# Editing an antibody Fv against a UPF0033 domain-containing protein

Target sequence: MLKRKRVLSLANKVVDARGRSCPEPVMMTKVALETSSPPIEVLVDNEVAKENVTRFAKSKGFQVKVTEYDEEFKLEIV

Starting Fv: VH: EVQLVQSGAEVKKPGASVKVSCKASGYTFDSYYFSWVRQAPGQRLEWMGYINPYSNAAKYNEKFTGRVTITRDTSASTAYMELSSLRSEDTAVYYCARPESPSTHFFNHGLAYWGQGTLVTVSS VL: DIQMTQSPSSLSASVGDRVTITCRASQDIKNFLNWYQQKPGKAPKLLLYYASSLQSGVPSRFSGSGSGTDYTLTISSLQPEDFATYFCQQTRKRPYTFGGGTKVEIK

Co-folded model of the target and the binder:
Amino acid sequence: MLKRKRVLSLANKVVDARGRSCPEPVMMTKVALETSSPPIEVLVDNEVAKENVTRFAKSKGFQVKVTEYDEEFKLEIV
Amino acid sequence: EVQLVQSGAEVKKPGASVKVSCKASGYTFDSYYFSWVRQAPGQRLEWMGYINPYSNAAKYNEKFTGRVTITRDTSASTAYMELSSLRSEDTAVYYCARPESPSTHFFNHGLAYWGQGTLVTVSS
Amino acid sequence: DIQMTQSPSSLSASVGDRVTITCRASQDIKNFLNWYQQKPGKAPKLLLYYASSLQSGVPSRFSGSGSGTDYTLTISSLQPEDFATYFCQQTRKRPYTFGGGTKVEIK
Repeated sequence: MLKRKRVLSLANKVVDARGRSCPEPVMMTKVALETSSPPIEVLVDNEVAKENVTRFAKSKGFQVKVTEYDEEFKLEIV
Repeated sequence: EVQLVQSGAEVKKPGASVKVSCKASGYTFDSYYFSWVRQAPGQRLEWMGYINPYSNAAKYNEKFTGRVTITRDTSASTAYMELSSLRSEDTAVYYCARPESPSTHFFNHGLAYWGQGTLVTVSS
Repeated sequence: DIQMTQSPSSLSASVGDRVTITCRASQDIKNFLNWYQQKPGKAPKLLLYYASSLQSGVPSRFSGSGSGTDYTLTISSLQPEDFATYFCQQTRKRPYTFGGGTKVEIK
């Protein structure tokens, strides 16, 4: 297993929602937050999904850190 | 042991289509992106696109937009690449490949496992 | 698209030589660069990823360095099995473009 601390996830759960249409990214995030404790990472591949998942997580009292790579986004929900 | 076994060589006429298969074994098929790369004789490798293992959504090199379709059949552990409206310049060896890391790793880690290649010859 | 320029296009070397191959990107690729080895009639083999990280099973005589737009593959002591063509690939932004290759030949 390759380990670069900078690229490895420290999250309790990683949700890959890339390629999913609204409302799936938010629905998958909701399920993850119901079944796992933060930190949770959600991967999305468009701005709309990024904005919707961020809004949902903040509405539930969480903080969100966003990392962008190749027009994809990693959302760390803490 | 990870193995990617591709379908055999094909000879096509201009304007036809070709569909190359890549059967995977030795790992959890649904956890990894599947990529397609081609190499024309004496030329550099050319990335064609990949398919996400969970959503089946594909992303393509825009050079091939409208002509390439990447799909997969999870029950057969097989990925496919179809190229339509073939031209003589599409003559190449076509490879399927998979990264070392599962799709849950956010950053690309290079293509660690490759099929044996499929020669597609387009001749008039 | 990000253009990748490799140099030299070919070189001749003897077993035991130190070989250096360079790859230049048209923009900063932030170490998202892979190196592959390819022998005639064979699929590419991944040597290095993220500029300098050694792929599992690859001998330690292969090393990578560089940052920004300029990257280098080094073979510290060339072995008979290392005569091949070497390609870089950027993965910073789609489409993930490859360099033109460097053919390493027996002197």

The site on this UPF0033 domain-containing protein centred on a hairpin from Thr67 to Lys74, carrying Tyr69 and the acidic run Asp70, Glu71 and Glu72. The starting Fv also reached Val7, Val14, Arg18, Leu43 and Asp45.

Binder residues carry H: (heavy chain) or L: (light chain), and target residues have no prefix. Numbering is sequential along each chain. All structures and outcomes came from computation, and none was measured experimentally. Each round edited the reference, the best design up to that point.

## Round 1: tryptophan in place of H:Tyr33, tyrosine in place of H:Phe107

With these aromatic swaps in CDR-H1 and CDR-H3, the Fv was predicted to bind about as well as the start, which remained the reference. H:Tyr33 had hydrogen-bonded to and lain against Arg18, which tryptophan only grazed. H:Tyr107 kept Tyr69 but lost Val7. Nearby, H:Thr104 left Val14, while a new hydrogen bond from H:His105 to the Val7 backbone may have offset the losses.

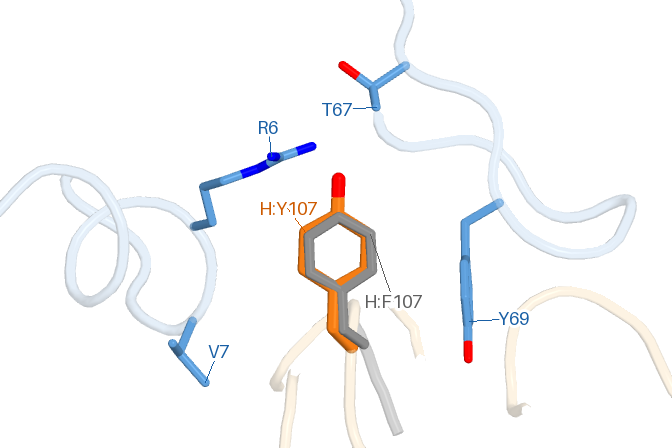
Tyrosine (orange) in place of H:Phe107 (gray), with target residues Arg6, Val7, Thr67 and Tyr69 in blue. These views use one predicted model apiece and draw its polar contacts as dashes; the text follows the consensus of the predictions, so the two can differ.

## Round 2: serine in place of H:Thr104, lysine in place of L:Arg94

The pair underperformed in silico and could not be placed reliably on the target. In the reference, H:Thr104 of CDR-H3 rested on Val14, and L:Arg94 of CDR-L3 formed salt bridges with Asp70 and Glu72 and hydrogen bonds with Asp70. Serine lacks threonine's methyl group, and lysine lacks arginine's broad array of hydrogen-bond donors, so either could have been responsible.

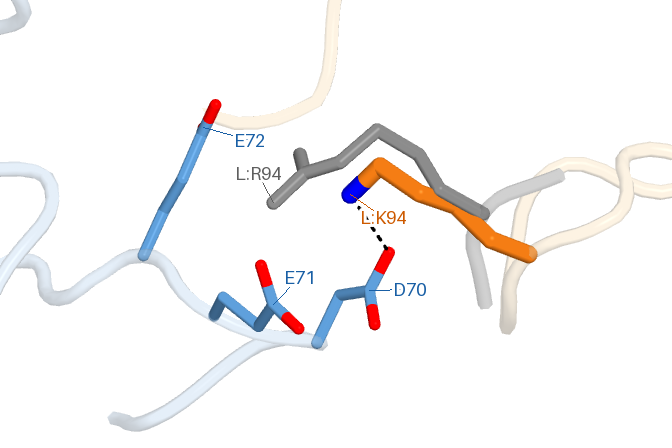
Lysine in place of L:Arg94, with the target's Asp70, Glu71 and Glu72.

## Round 3: leucine in place of both L:Tyr49 and L:Lys93

The two leucines made a poorer predicted binder, with no dependable pose. L:Tyr49, in the framework, had made no consistent target contact, and L:Lys93 in CDR-L3 had only brushed Asp70. Those contacts did not explain the decline.

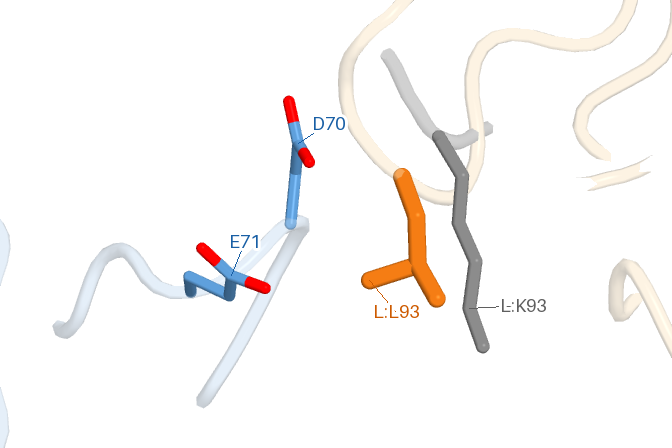
Leucine in place of L:Lys93, near the target's Asp70 and Glu71.

## Round 4: phenylalanine in place of H:Asn52, methionine in place of L:Tyr96

This variant was predicted to bind far worse, and its placement was uncertain. H:Asn52 in CDR-H2 had sat at the fringe of Asp16 and Arg18, while L:Tyr96 in CDR-L3 had pressed against Asp70 and hydrogen-bonded to it. Methionine has no hydroxyl to offer a carboxylate, a plausible cost, though the phenylalanine may also have contributed.

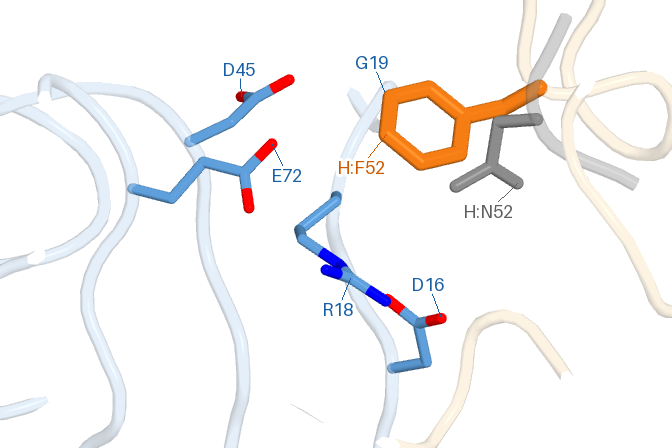
Phenylalanine in place of H:Asn52, with target residues Asp16, Arg18, Gly19, Asp45 and Glu72.

## Round 5: tyrosine in place of both H:Asn52 and L:Arg92

The double tyrosine variant outperformed the reference in silico, and both edits were carried forward. H:Tyr52 laid its ring against Arg18 and Gly19 and hydrogen-bonded to Glu72. Meanwhile H:Tyr33 lost its hold on Arg18, and H:Phe107 gained contact with Arg6. L:Tyr92 in CDR-L3 only skimmed Tyr69 and Asp70, as the arginine had. The contacts pointed toward H:Tyr52, but the two edits were not separated.

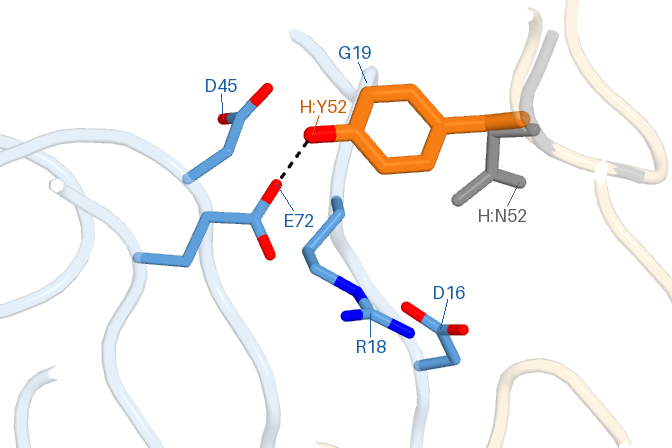
Tyrosine in place of H:Asn52, with target residues Asp16, Arg18, Gly19, Asp45 and Glu72.

## Round 6: aspartate in place of both H:Thr104 and L:Asn31

The two aspartates were predicted to destabilize the complex greatly. H:Asp104 lost Val14, the pose shifted, H:Ser103 lost its hydrogen bonds to Asp16 and Arg18, and H:Tyr54 left Asp16. New contacts, including a salt bridge from L:Asp31 in CDR-L1 to Arg4, did not compensate.

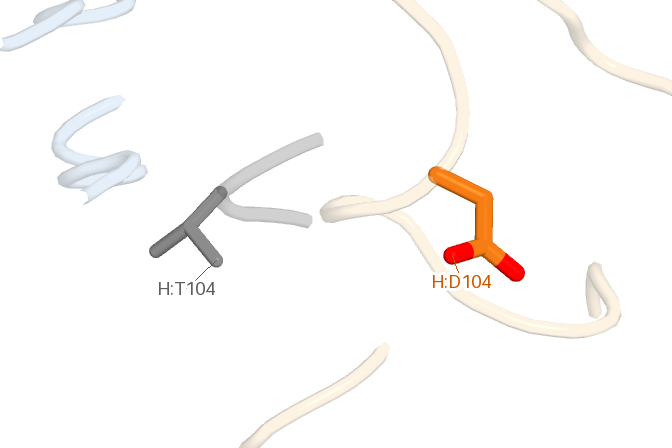
Aspartate in place of H:Thr104, with the old binder laid onto the new pose and no target residue near enough to draw.

## Round 7: histidine in place of H:Lys59, valine in place of H:Thr104

The result was a far poorer predicted binder. H:Lys59 in CDR-H2 had formed a salt bridge with Asp45, which the shorter, mostly neutral histidine scarcely reached. Valine kept the Val14 contact but removed threonine's hydroxyl, and neighbouring H:Ser103 lost its bond to Asp16. Packing at Gly19 and Glu68 also diminished. The missing salt bridge was a plausible cause, although valine could not be cleared.

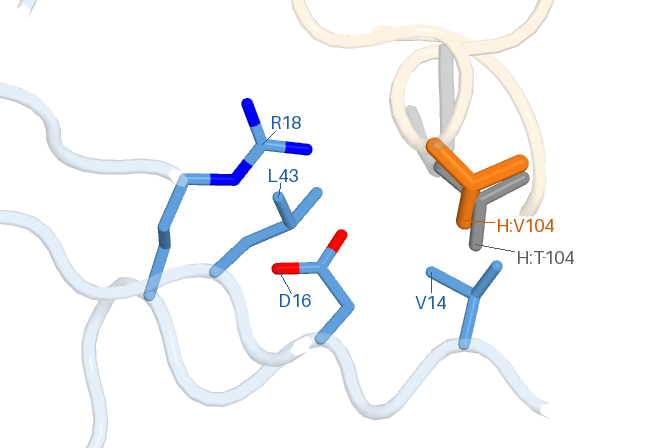
Valine in place of H:Thr104, with the target's Val14, Asp16, Arg18 and Leu43.

## Round 8: glycine in place of H:Ser55, glutamine in place of H:Phe107

Together these edits underperformed in silico. Glycine in CDR-H2 gave up faint contact with Arg18 and Gly19, and glutamine retained Tyr69 but lost Arg6. H:Tyr33 regained Arg18, yet H:Phe106 came away from Thr67 and Glu68, and H:Asn108 from Tyr69. An aromatic ring at H:107 may have helped to seat CDR-H3 on the hairpin.

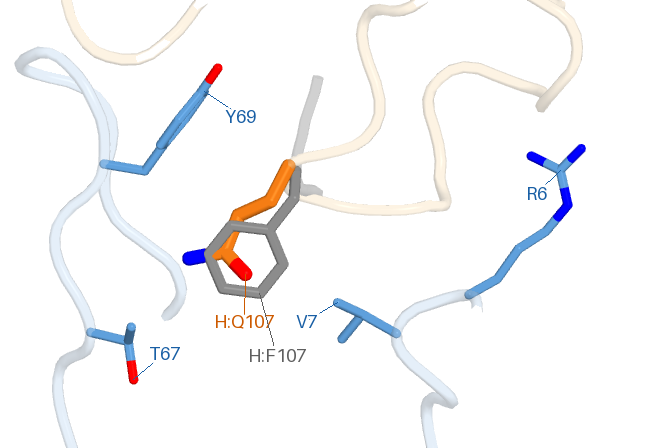
Glutamine in place of H:Phe107, with the target's Arg6, Val7, Thr67 and Tyr69.

## Round 9: isoleucine in place of H:His105

With this single CDR-H3 edit, the Fv was predicted to bind worse. Histidine had hydrogen-bonded to Arg6, whereas the nonpolar isoleucine found no lasting partner. A restored bond between H:Tyr33 and Arg18 did not make up the difference, suggesting that the polar ring was useful here.

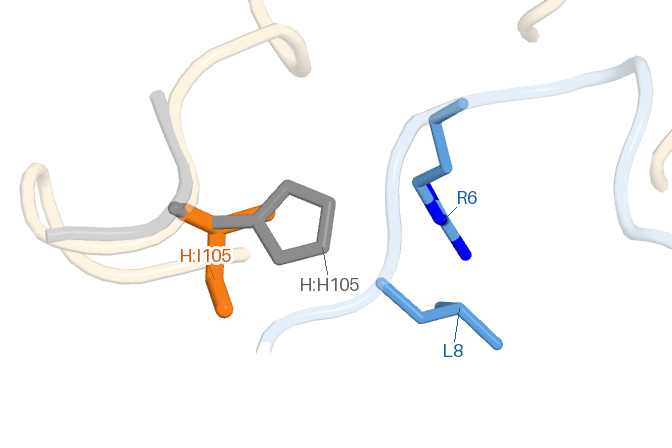
Isoleucine in place of H:His105, near the target's Arg6 and Leu8.

## Round 10: aspartate in place of H:Thr104

On its own, this aspartate gave a far poorer predicted binder, for which no reliable pose emerged. It therefore did not need its round 6 partner to do harm. Threonine had rested on Val14, and a carboxylate there would probably be shielded from water by Val14 and Leu43 and repelled by Asp16.

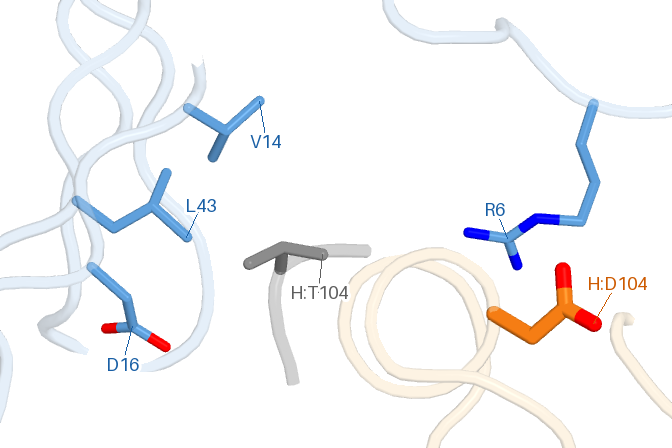
Aspartate in place of H:Thr104, laid onto the earlier pose, with target residues Arg6, Val14, Asp16 and Leu43.

## Round 11: asparagine in place of L:Ser53

This CDR-L2 edit left predicted binding essentially unchanged and was not kept. Asparagine reached Lys5, where serine had had no regular partner, while H:Phe107 lost Arg6. One peripheral contact seemed to have been traded for another.

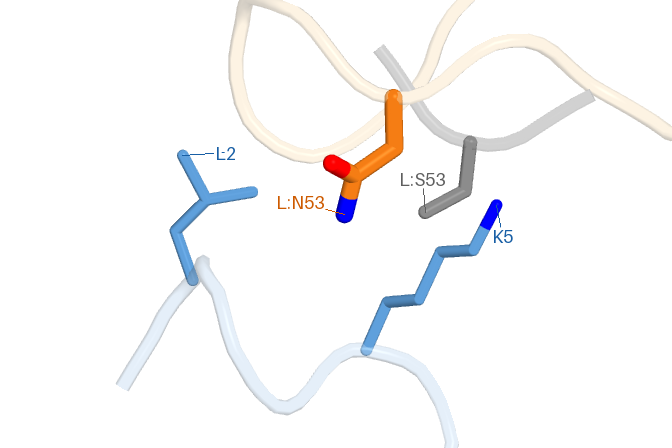
Asparagine in place of L:Ser53, near the target's Leu2 and Lys5.

## Round 12: tryptophan in place of H:Tyr52

Tryptophan was predicted to destabilize the complex severely, and no trustworthy pose was found. Tyrosine had fitted against Arg18 and Gly19 while hydrogen-bonding to Glu72. The wider indole lacks that hydroxyl and may have been too bulky for the space.

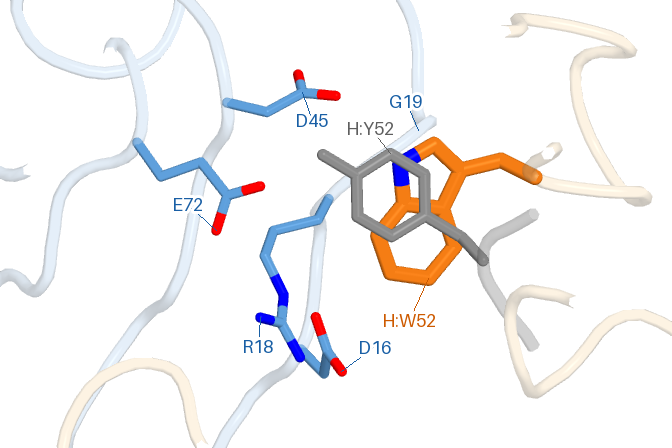
Tryptophan in place of H:Tyr52, with target residues Asp16, Arg18, Gly19, Asp45 and Glu72.

## Round 13: asparagine in place of H:Tyr52, aspartate in place of H:Asn108

This combination underperformed the reference in silico. The restored asparagine hydrogen-bonded to Asp16 but gave up tyrosine's contacts with Arg18, Gly19 and Glu72, and H:Tyr50 lost Glu72 too. In CDR-H3, the aspartate exchanged packing and a backbone hydrogen bond with Tyr69 for a salt bridge to Arg6. Gains around Arg6 and Val7, and contact between H:His109 and Tyr69, apparently counted for less than these losses.

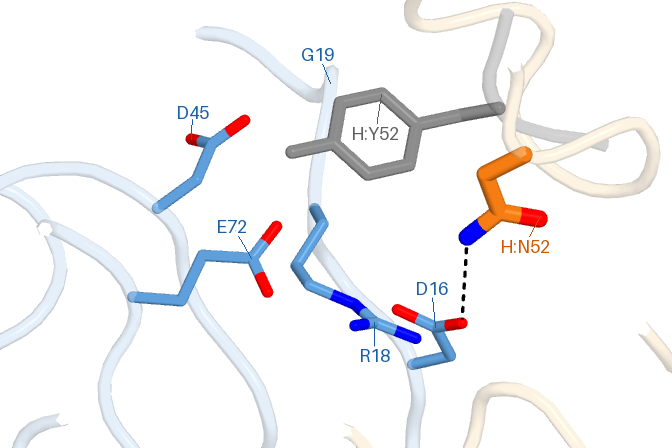
Asparagine in place of H:Tyr52, with target residues Asp16, Arg18, Gly19, Asp45 and Glu72.

## Round 14: arginine in place of H:Tyr33

Arginine in CDR-H1 made a better predicted binder, which became the reference. H:Tyr33 had lacked a steady partner in the reference since round 5, whereas the long, positive arginine formed a salt bridge with Glu72. It also came close to the like-charged Arg18, but the attraction appeared to outweigh that repulsion.

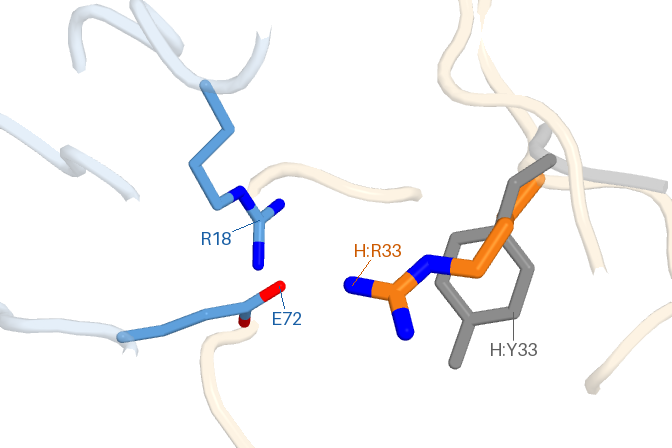
Arginine in place of H:Tyr33, with the target's Arg18 and Glu72.

## Round 15: alanine in place of H:His109, tryptophan in place of L:Tyr50

The edited Fv was predicted to bind worse. H:His109 in CDR-H3 had leaned on Tyr69, and L:Tyr50 in CDR-L2 had hydrogen-bonded to Arg6. Neither replacement engaged the target, presumably because alanine was too short and tryptophan lacked the hydroxyl. H:Tyr50 also lost Glu72, and H:Ser55 lost Arg20. Each edit's share remained unknown.

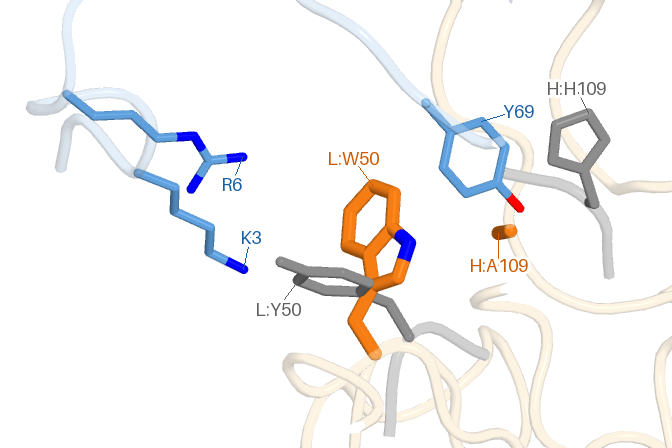
Tryptophan in place of L:Tyr50 and alanine in place of H:His109, with the target's Lys3, Arg6 and Tyr69.

## Round 16: aspartate in place of L:Ser52

This CDR-L2 edit was predicted to destabilize the complex. Serine had made no stable contact, while aspartate formed a salt bridge with Arg4. Elsewhere, H:Ser55 slipped off Arg20. The contacts gave no clear explanation, though salt bridges at an interface's rim often contribute little.

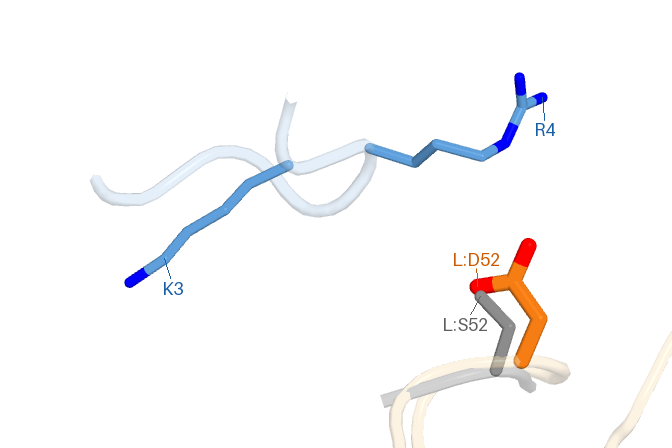
Aspartate in place of L:Ser52, near the target's Lys3 and Arg4.

## Round 17: isoleucine in place of both H:His105 and H:Phe106

The two isoleucines underperformed in silico. H:His105 had bonded to the Val7 backbone and rested on Leu8, but its replacement only grazed Lys5, Arg6 and Val7. H:Phe106 had nestled among Leu43, Thr67, Tyr69, Glu72, Phe73 and Lys74, of which isoleucine kept just Leu43 and Tyr69, and the pose shifted. The smaller side chain probably filled this surface less well, although isoleucine at H:105 had already been unfavorable alone.

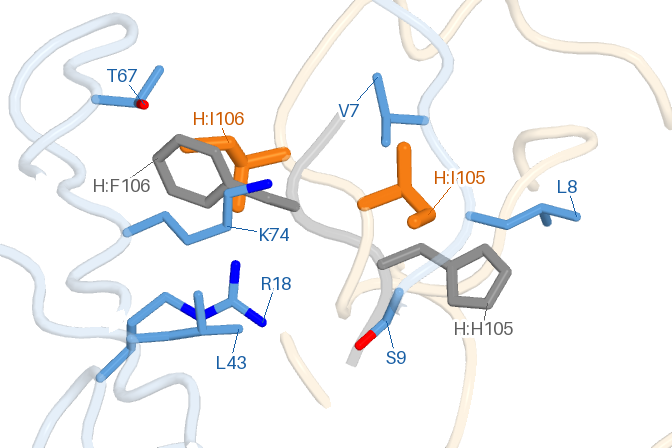
Isoleucine in place of H:His105 and H:Phe106, with target residues including Val7, Leu8, Leu43, Thr67 and Lys74.

## The final design

The best design was the round 14 reference: VH: EVQLVQSGAEVKKPGASVKVSCKASGYTFDSYRFSWVRQAPGQRLEWMGYIYPYSNAAKYNEKFTGRVTITRDTSASTAYMELSSLRSEDTAVYYCARPESPSTHFFNHGLAYWGQGTLVTVSS VL: DIQMTQSPSSLSASVGDRVTITCRASQDIKNFLNWYQQKPGKAPKLLLYYASSLQSGVPSRFSGSGSGTDYTLTISSLQPEDFATYFCQQTYKRPYTFGGGTKVEIK

It carried arginine in place of H:Tyr33 and tyrosine in place of both H:Asn52 and L:Arg92. It was predicted to bind far better than the start, with moderate confidence in the modelled interface.

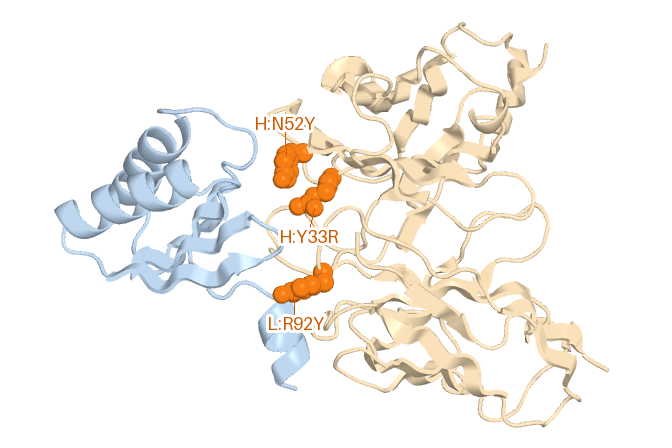
The final complex, with the target pale blue, the binder pale orange and the side chains that differed from the start as orange spheres.

## What this target wants from a binder

The predictions favored positive charges and hydrogen-bond donors facing the acidic hairpin. H:Arg33, H:Tyr50, H:Tyr52 and L:Arg94 converged on Glu72, and both improvements added a contact there. L:Arg94 and L:Tyr96 held Asp70, while H:Lys59 paired with nearby Asp45.

They also favored rings around Tyr69, supplied by H:Phe106, H:Phe107, H:His109 and L:Phe32, with H:Phe106 spanning the hairpin and Leu43. Beside these, threonine at H:104 suited Val14, and histidine at H:105 offered a hydrogen bond near Arg6 and Val7.

Single edits argued against aspartate at H:104 or L:52, tryptophan at H:52 and isoleucine at H:105. Paired edits argued, less conclusively, against disturbing H:Lys59, H:Phe106, L:Arg94 or L:Tyr96. No variant that added an acidic partner for Arg4 or Arg6 was predicted to bind better, so the predictions favored reinforcing the hairpin contacts over reaching for the basic N-terminal segment.